Engineer: The target is lysine decarboxylase 2, the constitutive form, from bacteria, and the sequence here may be only one domain of it.
Target sequence: MIRQHQLPQLMLSAFDVLPEMKMTPHHAWQRQIKGEVETIELENLVGRISANMILPYPPGVPLLMPGEMITEESRAVLDFLLMLCSIGRHYPGFETDIHGAKRDEDGVYRVRVLKNDERLAR
The binder is a nanobody of 117 residues, and it starts as the first parent.
Starting binder sequence: QVQLQESGGGLVEAGGSLRLSCLGSGLTFIFMFDGWFRQAPGKEREFVASILTLFGSTNYADSVKGRFTISRDNAKNTVYLQMSSLKPEDTAVYYCAGMDYEGNDVWGQGTQVTVSS

Modelled complex:
């Protein structure tokens, strides 16, 4: 069982190093509308640009905006999300709803990211 | 089922003004984004303006900056596009769109705007 004091400290750690803004949320939405998105496993998010807002509920505060990327320096944000995903396995009844991430039938959480596109490197 | 319906399109002389409205109906619905897109005959649909609903930031295509303004009335669940200094090049079908917090896009049916010389 997660002790009451550990979860608030983990949340504070997740805000110490913020994800990197690679493009505005507006530009990310334009990419998503063009279909330039793909779905990946949540654990593989480092180095990918999120297509969606990722928002654990509760408390309903966004951890990742469309167009932001988690780096190795901000990996704590991903670790927090993965911890939330594991809560339902170890503590039934305490599952956190994570908007922007879907738990598939295999139990794996997946998220939508912008496609890596050689045209962006030009 | 959430639906978007545009209104306010029509024929207007160059240099004129027009205000488009986009009404959301169905279940109470909160979008993360609201936006306007347009499509002229024979061309691909292009971005016009967007607003990030919670934070109020806006973005505009370069071709409309300074002439068009997007806004939202949350109480009426309505998005507006105030268009001024209209040009024949602005002639198109205008679509409103929204993206919900799950990443789903909802589109309106479109409203025709025709700008005569």
């Amino acid at each position: 069982m997660i002790r009451q004091h550990q979860l608030p400290q983990l949340m504070l750690s997740a805000f110490d190093v913020l994800p990197e803004m690679k493009m505005t949320p507006h530009h990310a939405w334009q990419r998503q509308i063009k279909g330039e998105v793909e779905t990946i496993e949540l654990e593989n998010l480092v180095g990918r640009i999120s297509a969606n807002m990722i928002l654990p509920y509760p408390p309903g505060v966004p951890l990742l905006m469309p167009g932001e990327m988690i780096t190795e320096e901000s990996r704590a944000v991903l670790d927090f999300l993965l911890m939330l995903c594991s809560i339902g396995r170890h503590y039934p009844g305490f599952e956190t709803d994570i908007h922007g991430a879907k738990r598939d039938e295999d139990g794996v959480y997946r998220v939508r990211v912008l496609k890596n596109d050689e045209r962006l490197a030009r | 089922q959430v639906q978007l319906q545009e209104s306010g399109g029509g024929l207007v002389e160059a240099g004129g003004s027009l205000r488009l409205s986009c009404l959301g109906s169905g279940l109470t619905f909160i979008f993360m984004f609201d936006g306007w897109f347009r499509q002229a005959p024979g061309k691909e649909r292009e971005f016009v303006a967007s607003i990030l609903t919670l934070f109020g930031s806006t973005n505009y295509a370069d071709s409309v900056k300074g002439r068009f303004t997007i806004s939202r009335d949350n109480a009426k669940n309505t998005v507006y596009l105030q268009m001024s200094s209209l040009k024949p090049e602005d002639t198109a079908v205008y679509y409103c769109a929204g993206m919900d917090y799950e990443g789903n896009d909802v589109w309106g049916q479109g409203t025709q705007v025709t700008v005569s010389s």
What does the site look like?

Analyst: Numbering runs straight along each chain as shown. The heart of the target's site is a helical stretch with P25, H26, W29, Q30, Q32 and I33. Beside it lie greasy loop residues M53, M65 and P66, and polar H99 and R112 on strands. In the starting binder, CDR1 places M32 against M53 and P66, and F33 against P25, H26 and W29. In CDR2, S50 and S57 hydrogen-bond to H26. In CDR3, A97 and M99 rest on W29, E102 bonds to H99, and D105 bonds to W29 and Q32. Both the structures and the rankings here are computed estimates; nobody has measured binding.

Engineer: Take M to V at position 99.

Analyst: M99 sits in CDR3 and lies against the target's W29. The mutant is predicted to bind far more weakly, so the parent stays. The model settles on no reliable docking, so there are no new contacts to read. Valine is shorter than methionine and may fill the space beside W29 less well.

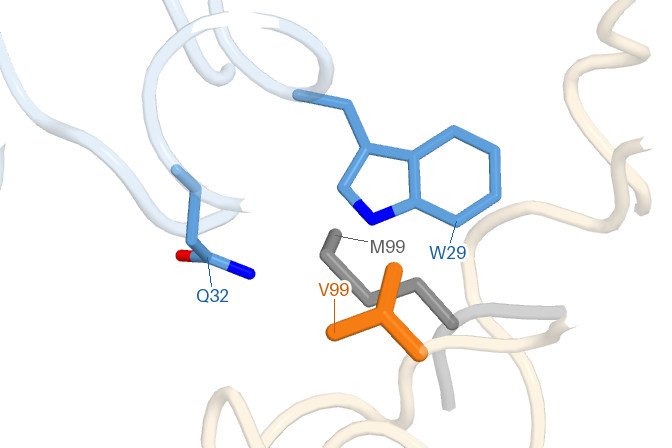
M to V at position 99, old side chain gray and new one orange, with the target's W29 and Q32 in blue. In every panel, a dashed line is a polar contact in that particular model; only those that persist from model to model count as bonds in the text.

Engineer: Next, four together: D to E at position 34, G to W at 35, S to G at 50 and Y to E at 101.

Analyst: D34 and G35, in CDR1, only graze W29. S50 touches W29 and hydrogen-bonds to H26, while Y101 in CDR3 covers M53. This mutant ranks far worse, and the parent is kept. Its predicted placement is too uncertain to give contacts. A charged glutamate facing greasy M53 is one plausible problem, but the four can't be separated.

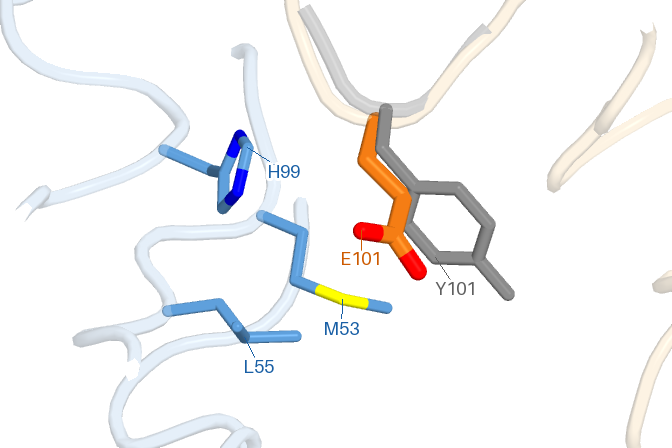
Y to E at position 101, laid onto the earlier design's pose, with the target's M53, L55 and H99.

Engineer: And S to A at position 57, N to D at 59, G to A at 103 and D to Q at 105?

Analyst: S57 bonds to H26 through both backbone and side chain, and N59 leans on the same histidine. G103's backbone bonds to Q32 and R112, and D105 bonds to W29 and Q32. The combination is predicted to destabilize the complex, so the parent is unchanged. No dependable pose emerges. Alanine at 57 can't make the side-chain hydrogen bond to H26, which may contribute, though any of the four could matter.

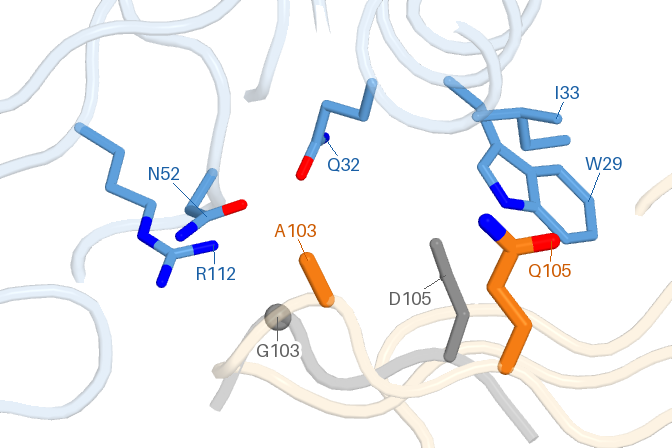
G to A at position 103 and D to Q at 105, with the target's W29, Q32, I33, N52 and R112.

Engineer: What about A to R at position 97?

Analyst: A97 is a small CDR3 residue resting against W29. With arginine there, the complex is predicted to be strongly destabilized, and the parent carries on. The docking is unresolved, so the contacts can't say why. Probably a long, charged side chain is a poor replacement for a tiny one at this spot.

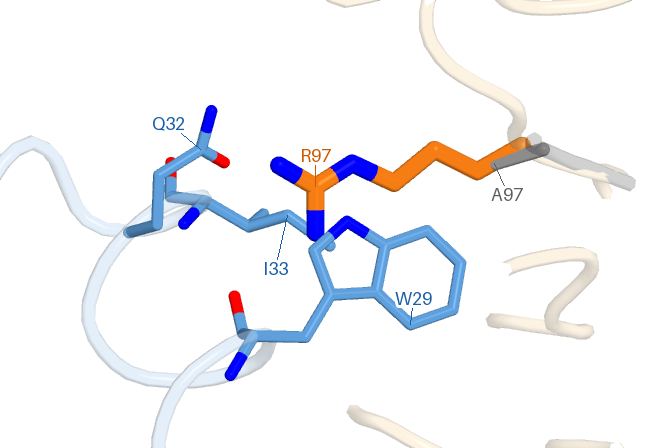
A to R at position 97, laid onto the earlier design's pose, with the target's W29, Q32 and I33.

Engineer: Its neighbor, then: G to Y at position 98.

Analyst: G98 comes only lightly near W29. The mutant ranks worse, and the parent remains. Here the pose is readable: Y98 still just grazes W29, but Y101 leaves M53 for H99, and its backbone bonds to the backbone of G100. The added bulk may have shifted the CDR3 loop.

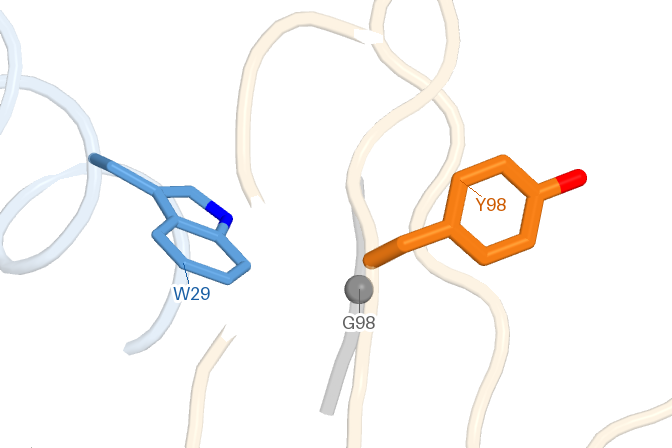
G to Y at position 98, with the target's W29.

Engineer: Now M to I at position 32, D to L at 34, G to L at 35 and S to L at 50.

Analyst: In the parent, M32 covers M53 and P66, D34 and G35 skim W29, and S50 holds H26 and touches W29. The mutant is predicted to bind about as well as the parent, which isn't replaced. However, the binder docks differently. I32 now meets P58 and P59, L35 meets L7, L50 meets L10 and M11, and L34 has no lasting contact. Three added leucines make the surface greasier, which may favor another greasy patch. The result therefore says little about the original site.

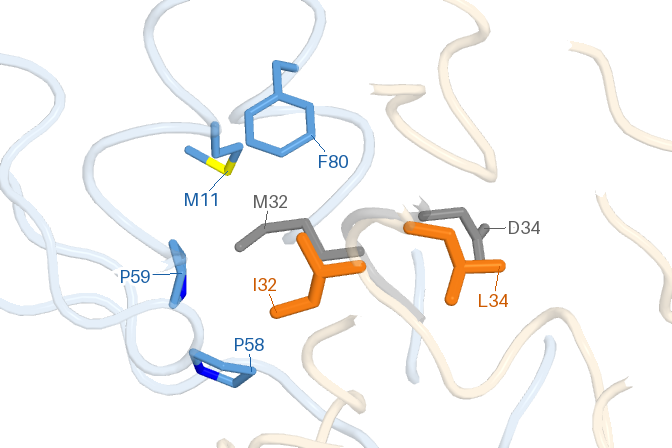
M to I at position 32 and D to L at 34, old binder laid onto the new pose, with the target's M11, P58, P59 and F80.

Engineer: Consider M to L at position 32, N to Y at 59, M to V at 99 and E to H at 102.

Analyst: M32 covers M53 and P66, N59 sits on H26, M99 lies on W29, and E102 both touches and hydrogen-bonds to H99. Together these substitutions rank far worse, leaving the parent in place, and the model finds no trustworthy arrangement. The valine at 99 was badly disfavored by itself, so it may account for much of this. The other three remain untested individually.

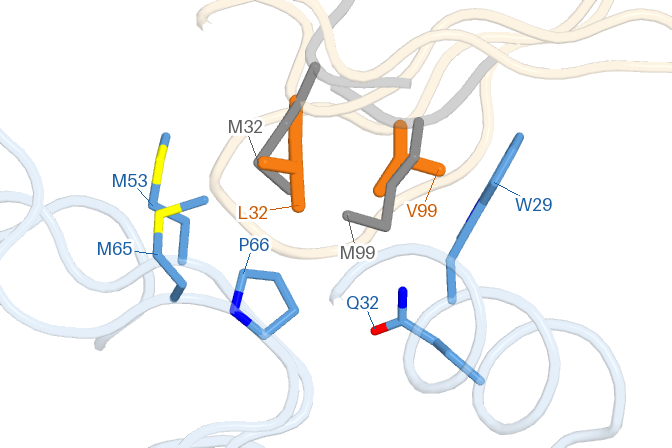
M to L at position 32 and M to V at 99, with the target's W29, Q32, M53, M65 and P66.

Engineer: How about D to W at position 34, S to G at 50, G to F at 98 and D to Q at 105?

Analyst: D34 and G98 make slight contact with W29, S50 bonds to H26, and D105 bonds to W29 and Q32. A much weaker complex is predicted, and the parent is retained. Once more, no pose is firm enough to interpret. Glycine at 50 has no side chain to bond with H26, a likely but unproven part of the loss.

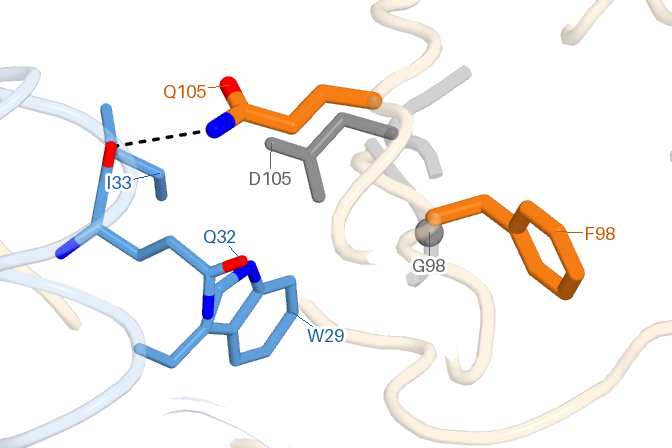
G to F at position 98 and D to Q at 105, with the target's W29, Q32 and I33.

Engineer: F to L at position 33?

Analyst: F33 is the CDR1 residue nestled against P25, H26 and W29. The mutant is predicted to bind more tightly and becomes the new parent. L33 touches the same three target residues, so the contacts don't explain the gain. They show only that a greasy side chain without a ring can still serve here.

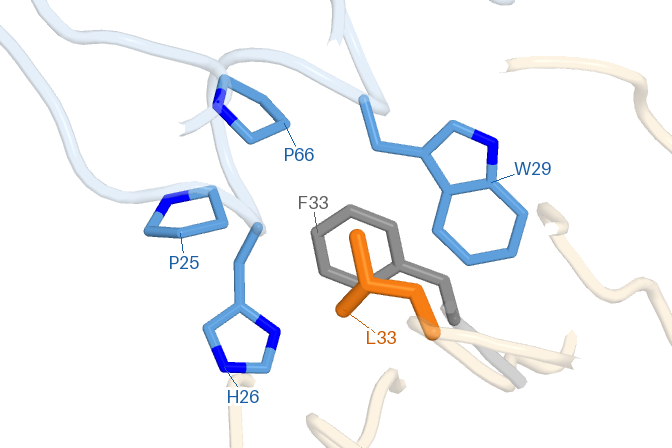
F to L at position 33, with the target's P25, H26, W29 and P66.

Engineer: On that parent, M to I at position 32, alone this time.

Analyst: M32 now reaches M53, M65 and P66. The substitution is predicted to stabilize the complex, and I32 joins L33 in the parent. I32 keeps M53 and P66 but gives up M65, while Y101 gains L55. Isoleucine is still nonpolar, which suits this greasy patch, though that alone doesn't explain why it beats methionine.

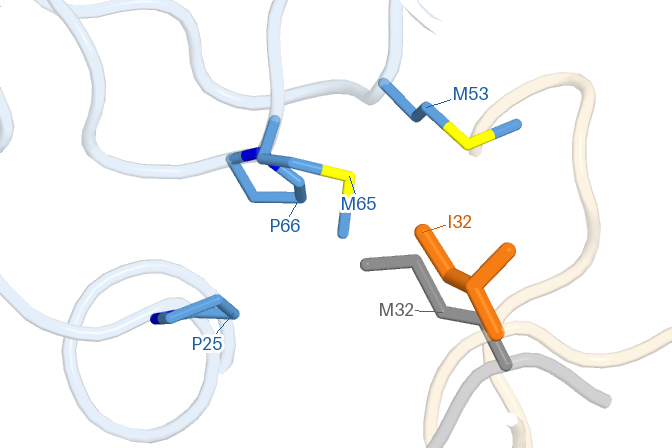
M to I at position 32, with the target's P25, M53, M65 and P66.

Engineer: Then G to M at position 35, L to I at 52, S to Q at 57 and Y to F at 101.

Analyst: G35 brushes W29, L52 in CDR2 touches P25, S57 makes its two bonds to H26, and Y101 covers M53 and L55. This mutant ranks far worse, so the parent holds. There is no settled pose to examine. Methionine at 35 adds bulk where glycine has no side chain, which may hurt, but the group can't be untangled.

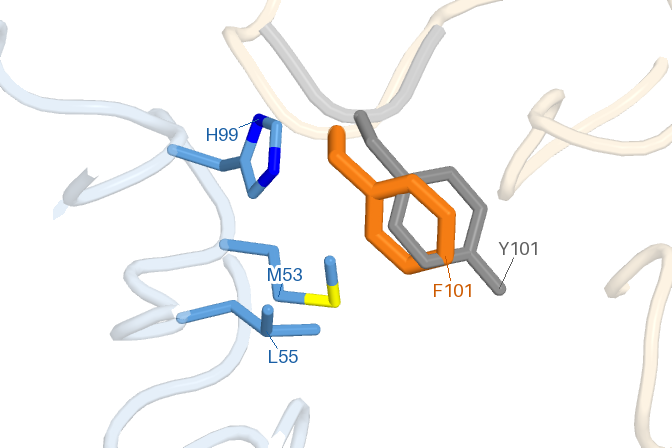
Y to F at position 101, laid onto the earlier design's pose, with the target's M53, L55 and H99.

Engineer: D to V at position 34, L to F at 52, E to D at 102 and D to N at 105?

Analyst: D34 just reaches W29, and L52 touches P25. E102 bonds to H99 and to the backbone of G100, but lies near the target's D97, a like charge. D105 bonds to W29 and Q32. The set is predicted to bind better, and all four substitutions enter the parent. F52 now covers P25, M53 and M65; D102 keeps the H99 bond; N105 keeps both of its bonds; V34 still only grazes W29. The larger aromatic side chain at 52 may help by covering more greasy surface, but no single substitution can be credited.

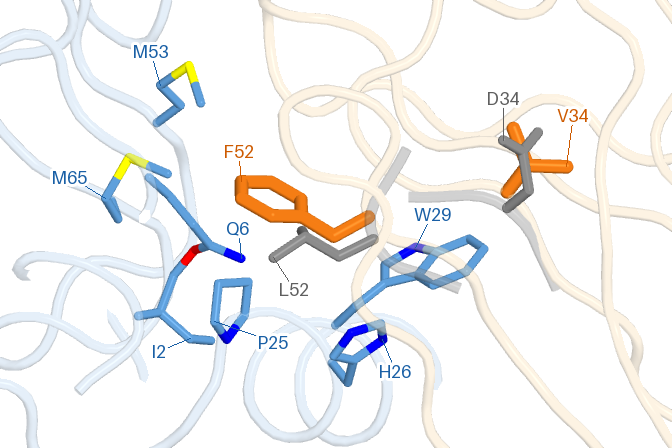
L to F at position 52 and D to V at 34, with the target's I2, Q6, P25, H26, W29, M53 and M65.

Engineer: With those in place, L to I at position 54.

Analyst: L54, in CDR2, makes light contact with M53 and M65. The mutant is predicted to bind about equally well, so the parent doesn't change. I54 grazes only M65, while F52 gains H26 and loses M53. Leucine and isoleucine are alike in size and greasiness, which fits the flat result.

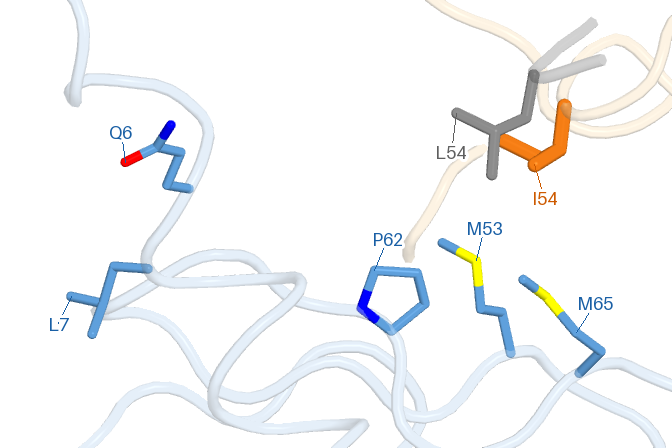
L to I at position 54, with the target's Q6, L7, M53, P62 and M65.

Engineer: G to S at position 35, by itself?

Analyst: G35 lies close to W29 with no side chain of its own. Serine here is predicted to destabilize the complex severely, and the parent stays. S35 does press on W29, but F37 and S50 lose their contacts with that tryptophan, and W107 loses I33. Even a small side chain may take space the neighbors need.

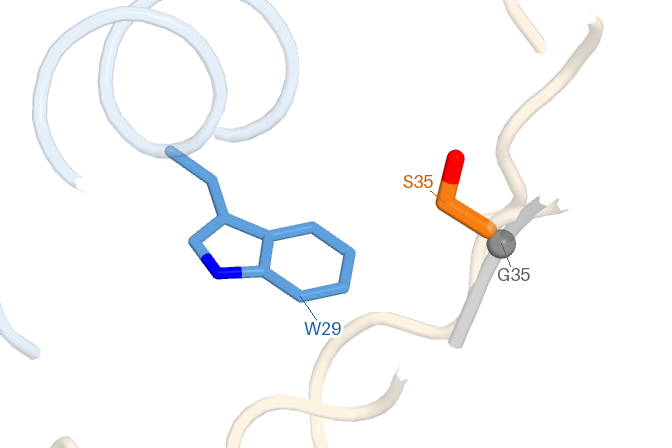
G to S at position 35, with the target's W29.

Engineer: L to E at position 33, M to N at 99, D to E at 102 and N to H at 105.

Analyst: L33 sits among P25, H26 and W29, M99 lies on W29, D102 bonds to H99, and N105 bonds to W29 and Q32. The mutant ranks far worse, with the parent kept. Yet it has many contacts. E33 bonds to H26, N99 touches W29 and Q32, and H105 bonds to the backbone of Q32. E102 bonds to N52 through its own backbone, but the H99 bond is gone, as are both S57 bonds to H26. Charge at 33, in a mostly greasy pocket, is a likely cost, though not an isolated one.

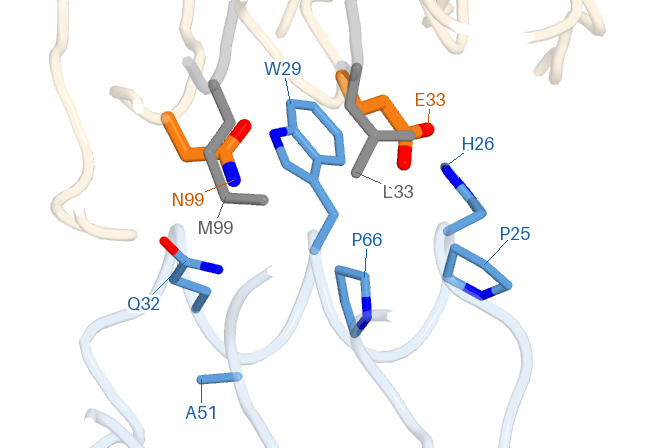
L to E at position 33 and M to N at 99, with the target's P25, H26, W29, Q32, A51 and P66.

Engineer: F to L at position 52, L to A at 54, T to D at 58 and Y to Q at 101?

Analyst: F52 covers P25, M53 and M65, L54 grazes both methionines, T58 skims H26, and Y101 touches M53, L55 and H99. Predicted binding is about level with the parent, which remains. L52 keeps only P25, A54 has no lasting contact, D58 still skims H26, and Q101 keeps only M53. M99 gains P66. The contacts don't explain why so many losses cost so little, and they cast doubt on how much F52 itself contributes.

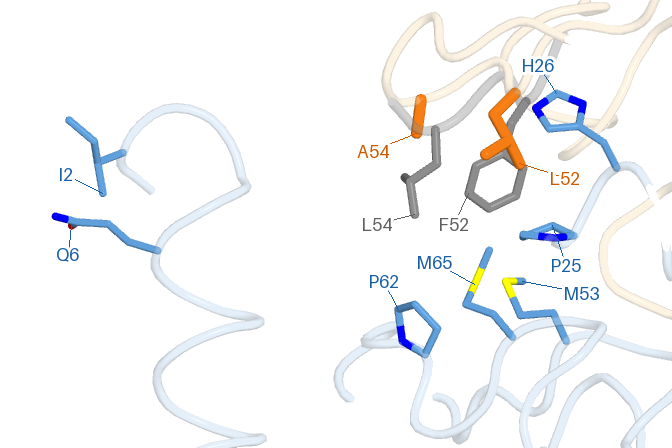
F to L at position 52 and L to A at 54, with the target's I2, Q6, P25, H26, M53, P62 and M65.

Engineer: I to V at position 32, L to F at 54, F to Y at 55 and G to Y at 98.

Analyst: I32 rests on M53, L54 lightly meets M53 and M65, F55 covers M65, and G98 grazes W29. The mutant is predicted to bind more weakly, and the parent is preserved. V32, F54 and Y55 all lack steady contact, and Y98 still only grazes W29. F31 picks up M53 and P62, and M99 picks up N52. Tyrosine at 98 ranked worse alone too, so its bulk is a reasonable suspect.

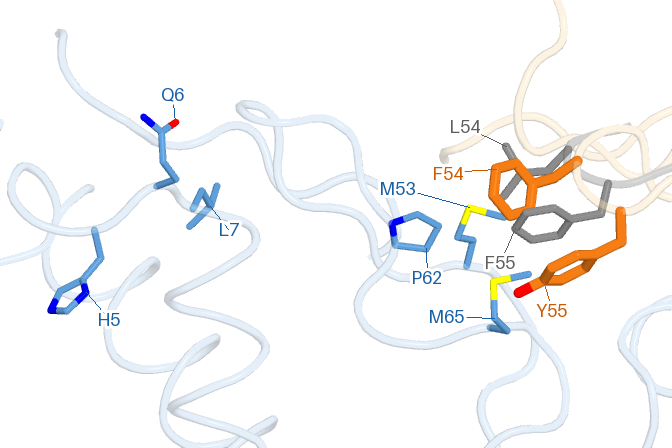
L to F at position 54 and F to Y at 55, with the target's H5, Q6, L7, M53, P62 and M65.

Engineer: G to N at position 35, S to P at 50, S to Y at 57 and G to D at 103?

Analyst: G35 is close to W29, S50 and S57 bond to H26, and G103's backbone bonds to Q32 and R112. Binding is predicted to be far weaker, so the parent survives, and no clear docked arrangement is found. Proline has no hydroxyl to replace the S50 bond to H26, one probable loss among several.

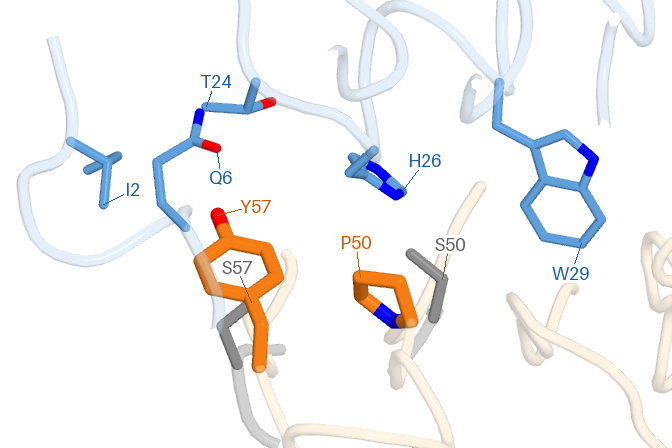
S to Y at position 57 and S to P at 50, with the target's I2, Q6, T24, H26 and W29.

Engineer: And F to S at position 29?

Analyst: F29 belongs to CDR1 but has no steady contact with the target. The mutant ranks level with the parent, which stands. S29 makes no steady contact either, which fits the lack of change.

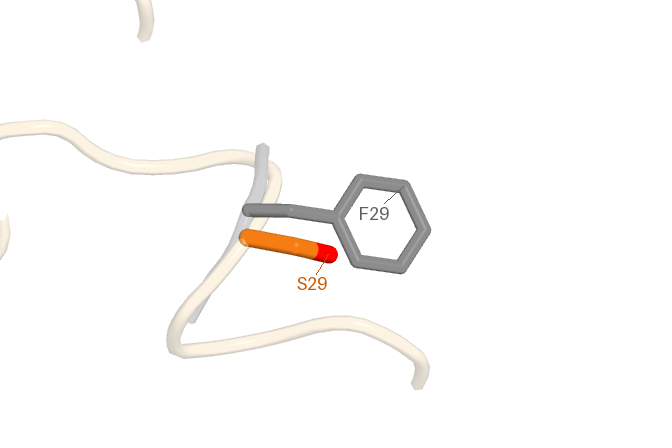
F to S at position 29, with no target residue close enough to be drawn.

Engineer: Which design is best overall?

Analyst: The parent carrying I32, L33, V34, F52, D102 and N105. It is predicted to bind far better than the starting binder, with a confidently modelled interface.
Best design sequence: QVQLQESGGGLVEAGGSLRLSCLGSGLTFIFILVGWFRQAPGKEREFVASIFTLFGSTNYADSVKGRFTISRDNAKNTVYLQMSSLKPEDTAVYYCAGMDYDGNNVWGQGTQVTVSS

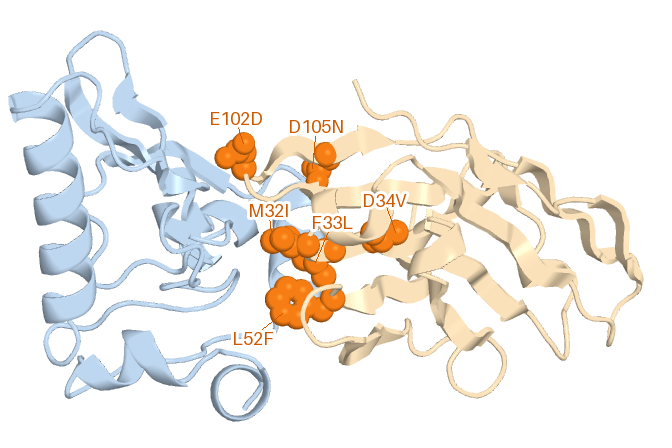
The whole final complex, target pale blue and binder pale orange, with side chains that differ from the start as orange spheres.

Engineer: So what does this target want from a binder?

Analyst: The predictions favor a compact, greasy center around W29. Position 33 does well with leucine, and position 32 with isoleucine against M53. Position 99 favors methionine, since valine alone is strongly disfavored. Position 97 should stay small and uncharged. Glycine is favored at 35 and 98, where serine and tyrosine, respectively, lose ground even alone.

Around that center, polar partners matter. Serines at 50 and 57 hold H26, and every replacement that keeps this docking ranks worse, though always alongside other substitutions. An acid at 102 can bond to H99, and aspartate is in the best design. Asparagine at 105 keeps the bonds to W29 and Q32. Glycine at 103 offers its backbone to Q32 and R112. The evidence at 102, 103 and 105 also comes only from grouped substitutions.

The CDR2 edge is more forgiving. Phenylalanine at 52 covers more greasy surface, but leucine there is tolerated within a group, and 54 accepts isoleucine. The things to avoid are bulk at 35 or 98, a long charged side chain at 97, and, more tentatively, charge at 33 or the loss of the H26 bonds.